# Nanobody substitutions against the head-to-tail stopper

A phenylalanine stands out on a strand of the target, the head-to-tail stopper, offering an aromatic ring in a site that also holds several arginines and a lysine.

Target: MSMIDRFFVWPIIVERHLGGNARGKSFAVPDTSLKAKVTIGRELITDADGREVVTTARISLPVGTPRIPAESLVTLPDRFGGSKVRVVAEAVRDSGRPALPKFYRLDLS

Starting nanobody (VHH): QLQLVESGGGLVQAGGSMRLSCAASRNINDDIMGWHRQAPGKQRELVAKILGTLTDYADSVKGRFTISRDNTKNTVYLQMNSLKVEDTAVYYCAAFDFDSVEQYWGQGTQVTVSS

Computed backbone of the complex, before any changes:
């Protein structure tokens, strides 16, 4: 259990993106089992398609969290506005150095 | 944008005690603070780390070293007891900023344990 696991305290609801078609995007059944670290703030990032996007929030989760691909929806707790936000980018943050923590980061818009 | 300054190193006889201090230039409540050491010809190794009230130690120092913090002074300490010659090293303070994924290092302070 990582020392940073104590930061993962905010319950979130995740609807994983399954694909899109002419009738719209489809999503998995909401996953309500996850807790994350939530950081609110604007940041300019490059999304999965190489486009620049201004994000409004980012969340961090344990490394073993099942993937939450781009276009998935995340519902944040009411104290952060309670909005349903879109995953713009996902990454595992792992420097390879044993003294540094590993975690799963999502950038949200 | 985080500066770390170590102090408290020096020469000490085996079996003695020494306390190192690390002053941070900003609030460090959400940082993983740590002490690392590097003996001549060796790789730098983690000695102890602290986040809030959680601590973790290298096996070689458990029971002898204690990491602690003073939130009002943005300072982290390493109390070293029952020092051994093999504890001789340059000791570095480190901070890991979880949000920016950045690691910051101090300049180091020499600890020399003589028999």

That ring is target F103, and binder F98 and V101 in CDR3 both lie against it at the start. Binder F98 also reaches target I4 and F7, while binder D99 pairs with target K37. CDR2 gathers around target M3, and binder F96 rests on the target loop at L100 and P101.

Numbering runs sequentially along each chain and follows no antibody scheme. Every structure and binding effect described here is a computed prediction, not a measurement. Each design is compared with its parent, the best design up to that point.

## Design 1: Q103E

Q103E, in CDR3, ranks higher than the starting nanobody. The glutamine lies against target L100, whereas the glutamate forms a salt bridge with target R97. The two side chains are nearly the same size, so the added charge is the likely source of the gain. The substitution is carried forward.

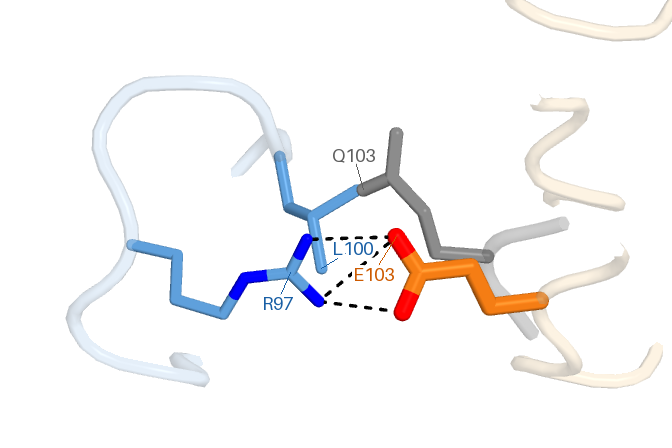
Q103E with target R97 and L100, showing the old side chain in gray, the new one in orange and target residues in blue. Each close-up shows one of several predicted models, with close polar atoms joined by dashes; some don't hold up in repeat predictions, and the text doesn't count them.

## Design 2: V101S

With V101S in CDR3, the nanobody is predicted to bind more weakly. Valine sits against target F103, but serine only grazes that ring and target R93. The lost nonpolar contact seems to outweigh a new hydrogen bond from binder K49 to the backbone of target A99. The parent stands.

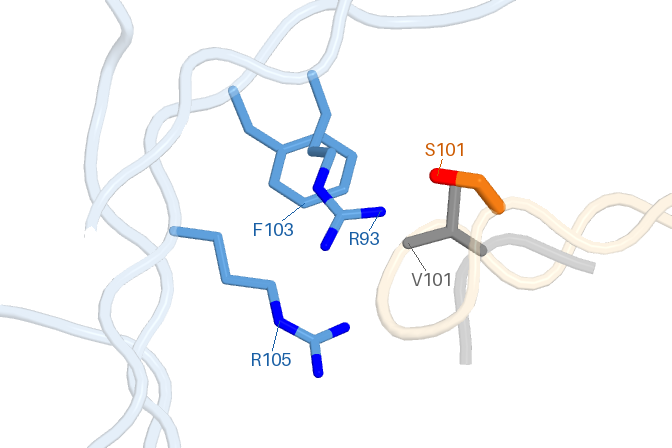
V101S with target R93, F103 and R105.

## Design 3: L54N

The CDR2 substitution L54N outperforms the parent in silico and is kept. Leucine and asparagine both contact target M3, so the contacts do not explain the gain. A smaller, polar residue may simply suit this loop position better.

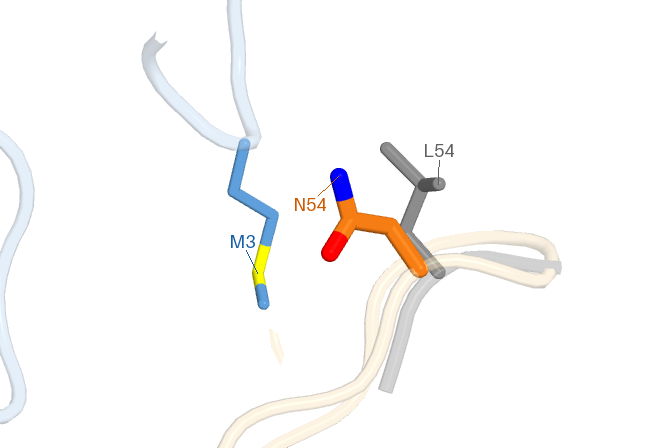
L54N beside target M3.

## Design 4: D56E

D56E, also in CDR2, ranks about level with the parent and is not adopted. Aspartate hardly reaches target M3, while the longer glutamate settles against it, and binder D99 gains contact with target T39. These additions bring no evident benefit.

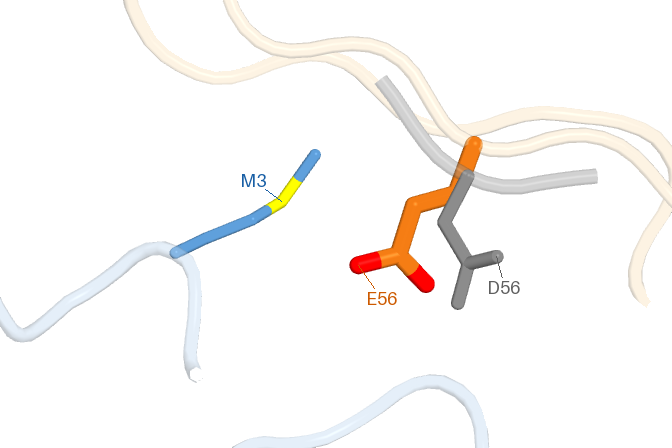
D56E beside target M3.

## Design 5: F98Y

F98Y in CDR3 makes a far poorer predicted binder. The parent's phenylalanine nestles among target I4, F7, F8, K37, S60 and F103, whereas the tyrosine variant cannot be placed reliably on the target. A plausible reading is that this largely nonpolar pocket has no room or suitable partner for the added hydroxyl. Phenylalanine stays.

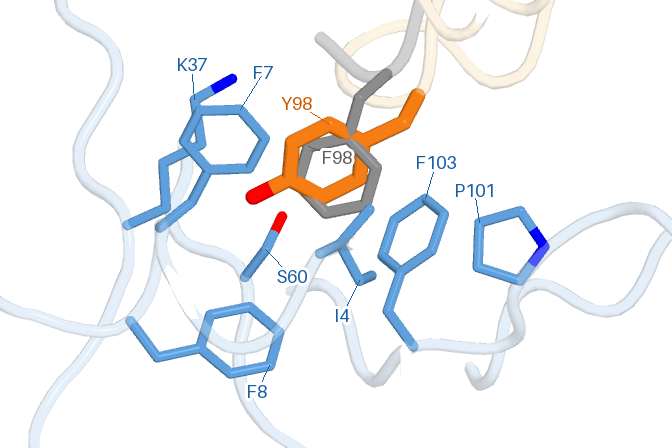
F98Y with target I4, F7, F8, K37, S60, P101 and F103.

## Design 6: K49V

K49V, in CDR2, ranks far lower and is dropped. The lysine lies along target M3 and A99 and donates a hydrogen bond to the backbone of target P98. Valine lacks both the reach and the donor group, which may account for the loss, although the variant's binding geometry is too uncertain to confirm this.

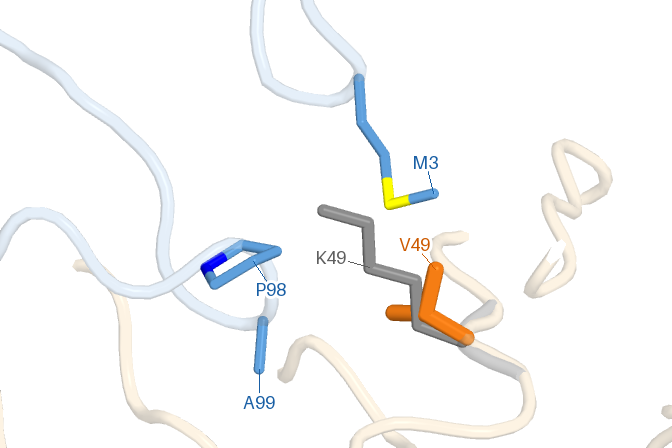
K49V, with the variant laid onto the parent's pose, near target M3, P98 and A99.

## Design 7: V101E

The CDR3 variant V101E is predicted to bind more tightly. Glutamate keeps valine's contact with target F103 and adds salt bridges to target R93 and R105, though binder D99 loses a backbone hydrogen bond with that R105. Unlike serine, glutamate appears long enough to cover the ring with its methylene groups while bringing a charge to the arginines. This design becomes the parent.

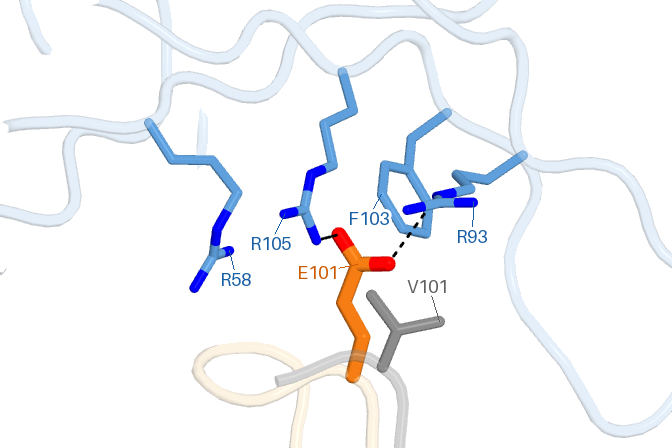
V101E with target R58, R93, F103 and R105.

## Design 8: F96P

F96P in CDR3 underperforms the parent by a wide margin in silico. Phenylalanine covers target L100 and P101, and no dependable complex emerges with proline. Proline removes the broad aromatic face and also constrains the backbone, so lost packing, a reshaped CDR3 or both could be responsible. The substitution is discarded.

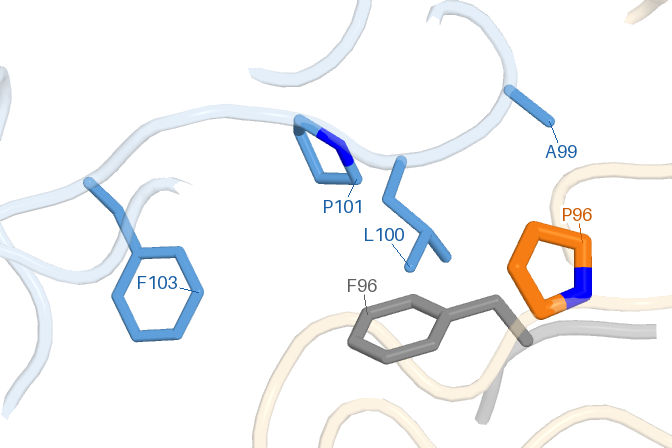
F96P with target A99, L100, P101 and F103.

## Design 9: F98R

With F98R in CDR3, predicted binding is much weaker, and the parent is retained. Arginine still contacts target F7 and K37 and makes a backbone hydrogen bond with the latter, but it gives up target I4, F8 and F103. Elsewhere, binder I32 shifts from target P101 to M3, I4 and F7, binder D30 leaves target F7, and framework L46 leaves target P98. A charged group seems to fit the pocket poorly enough to disturb the wider interface.

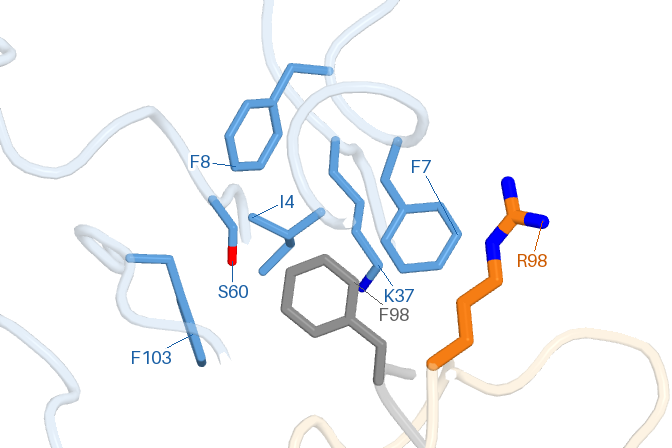
F98R with target I4, F7, F8, K37, S60 and F103.

## Design 10: L51D

L51D, in CDR2, is a much poorer predicted binder and is not kept. Leucine touches target M3, I4, R6 and F7. Aspartate holds on to M3 and R6, even forming a salt bridge with the arginine, but loses I4 and F7. The charge pair apparently cannot replace this hydrophobic packing.

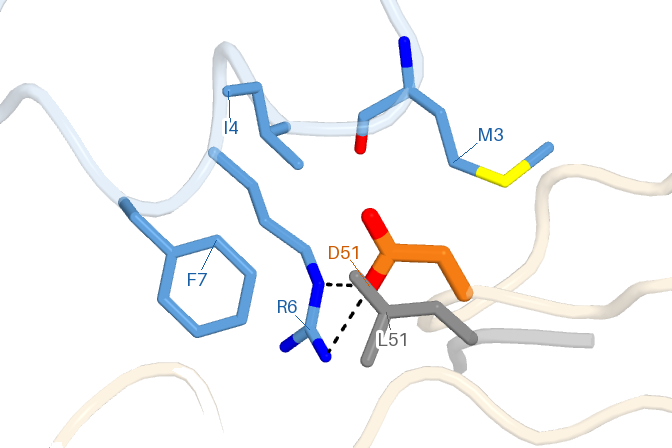
L51D with target M3, I4, R6 and F7.

## Design 11: F98D

F98D ranks far below the parent, which stays in place. The CDR3 phenylalanine contacts target I4, F7, F8, K37 and F103, while the aspartate variant has no well-defined docking. Tyrosine, arginine and aspartate all bring polarity here and all fare badly, suggesting that the pocket favors a plain hydrophobic ring despite the basic residues nearby.

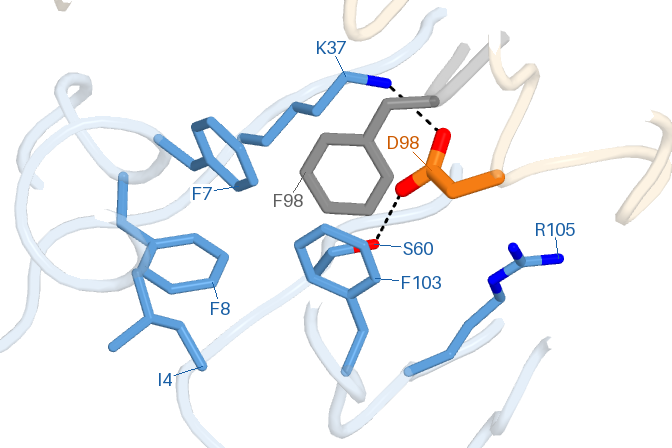
F98D with target I4, F7, F8, K37, S60, F103 and R105.

## Design 12: S100E

S100E in CDR3 leaves predicted binding essentially unchanged. Serine just brushes target R58, and glutamate finds no lasting partner on the target. Extra negative charge seems of little use unless it is positioned to pair. The parent keeps its serine.

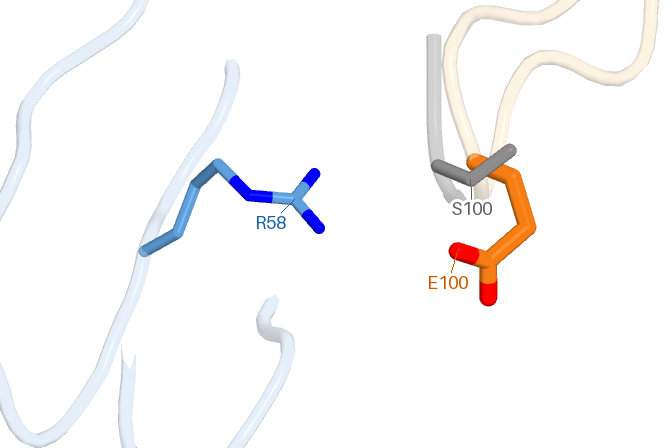
S100E near target R58.

## Design 13: I32M

The CDR1 substitution I32M underperforms in silico and is set aside. Isoleucine rests on target P101, and methionine keeps that contact while adding target M3. The contacts do not account for the decline, though ordering a more flexible side chain may carry a cost.

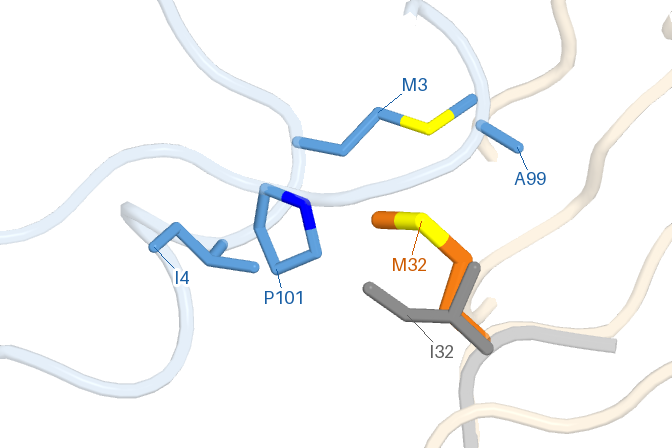
I32M with target M3, I4, A99 and P101.

## Design 14: G52R

G52R, in CDR2, ranks lower than the parent. Glycine makes only glancing contact with target R6, whereas the new arginine presses against it and brings two positive charges together. Repulsion probably outweighs the added contact, and glycine remains.

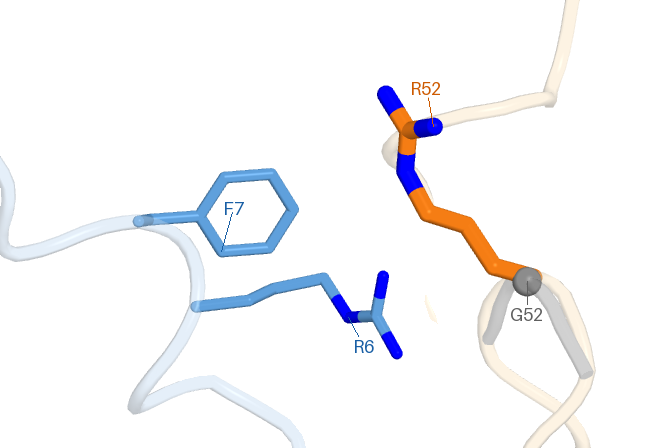
G52R with target R6 and F7.

## Design 15: D99E

D99E in CDR3 is predicted to bind far more weakly and is not carried forward. Aspartate has a salt bridge with target K37 and a backbone hydrogen bond with target R58. Glutamate forms salt bridges with both, lies against target K37 and F103, and hydrogen bonds to target S60.

The rest of the interface shifts too. Binder I32, K49 and F96 pick up target M3, A99 and R97, respectively, but binder F96 loses target P101, binder F98 loses target F8, and binder E101 loses target F103. The extra methylene may buy its local interactions by displacing more valuable packing.

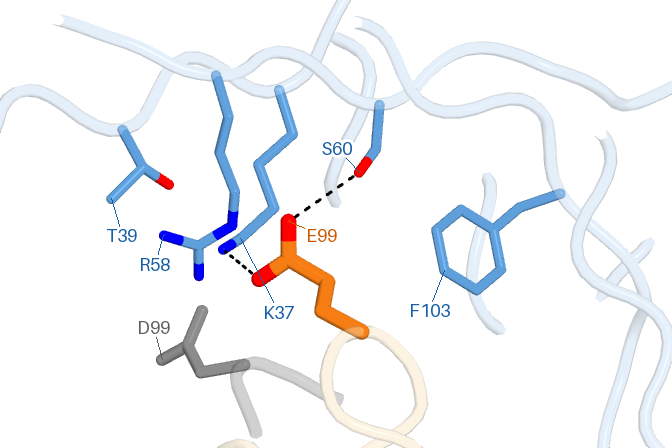
D99E, with the parent laid onto the new pose, near target K37, T39, R58, S60 and F103.

## Design 16: N54S

N54S, in CDR2, performs about as well as the parent in silico, so asparagine is retained. Both residues contact target M3. Together with L54N, this suggests that either small polar side chain serves here.

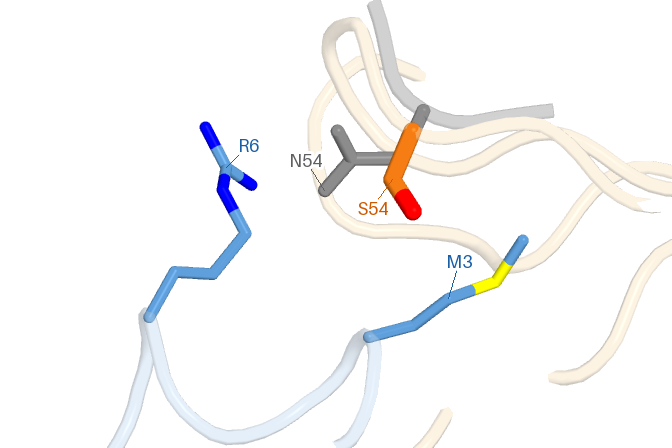
N54S with target M3 and R6.

## Final design: L54N+V101E+Q103E

The best design overall is design 7, carrying L54N+V101E+Q103E. It ranks far higher than the starting nanobody, and its interface is modelled with confidence.

Final nanobody: QLQLVESGGGLVQAGGSMRLSCAASRNINDDIMGWHRQAPGKQRELVAKILGTNTDYADSVKGRFTISRDNTKNTVYLQMNSLKVEDTAVYYCAAFDFDSEEEYWGQGTQVTVSS

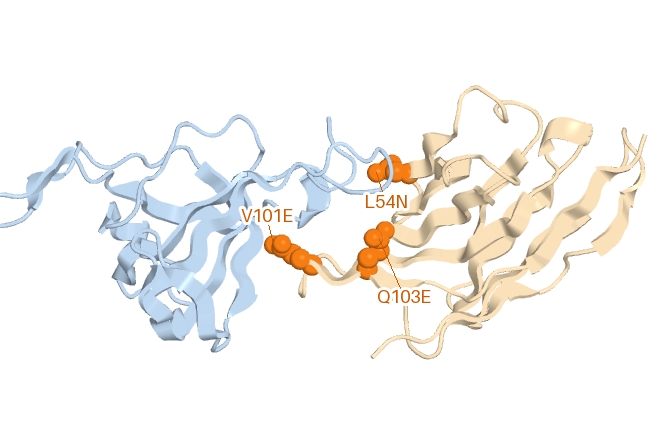
The whole final complex, with the target in pale blue, the binder in pale orange and the side chains that differ from the start as orange spheres.

## What this target wants from a binder

The predictions favor a hydrophobic center flanked by well-placed acidic residues. In the center, they favor phenylalanine at binder position 98 against target I4, F7, F8 and F103, another at 96 over target L100 and P101, and leucine at 51 along the target's N-terminal stretch. Binder K49 supplies a long hydrogen-bond donor for the backbone of target P98, and isoleucine is preferred to methionine at binder position 32.

Around this center, the favored pairings are binder E101 with target R93 and R105, binder E103 with target R97, and the shorter binder D99 with target K37. Binder position 54 does well with a small polar residue, while glutamate at 56 or 100 makes no clear difference.

The predictions argue against polar or charged groups at binder position 98, aspartate at 51, proline at 96, valine at 49, serine at 101, a longer acid at 99 and a positive charge at 52 beside target R6. In these models, new salt bridges help when the central packing survives and fail to compensate when it is lost.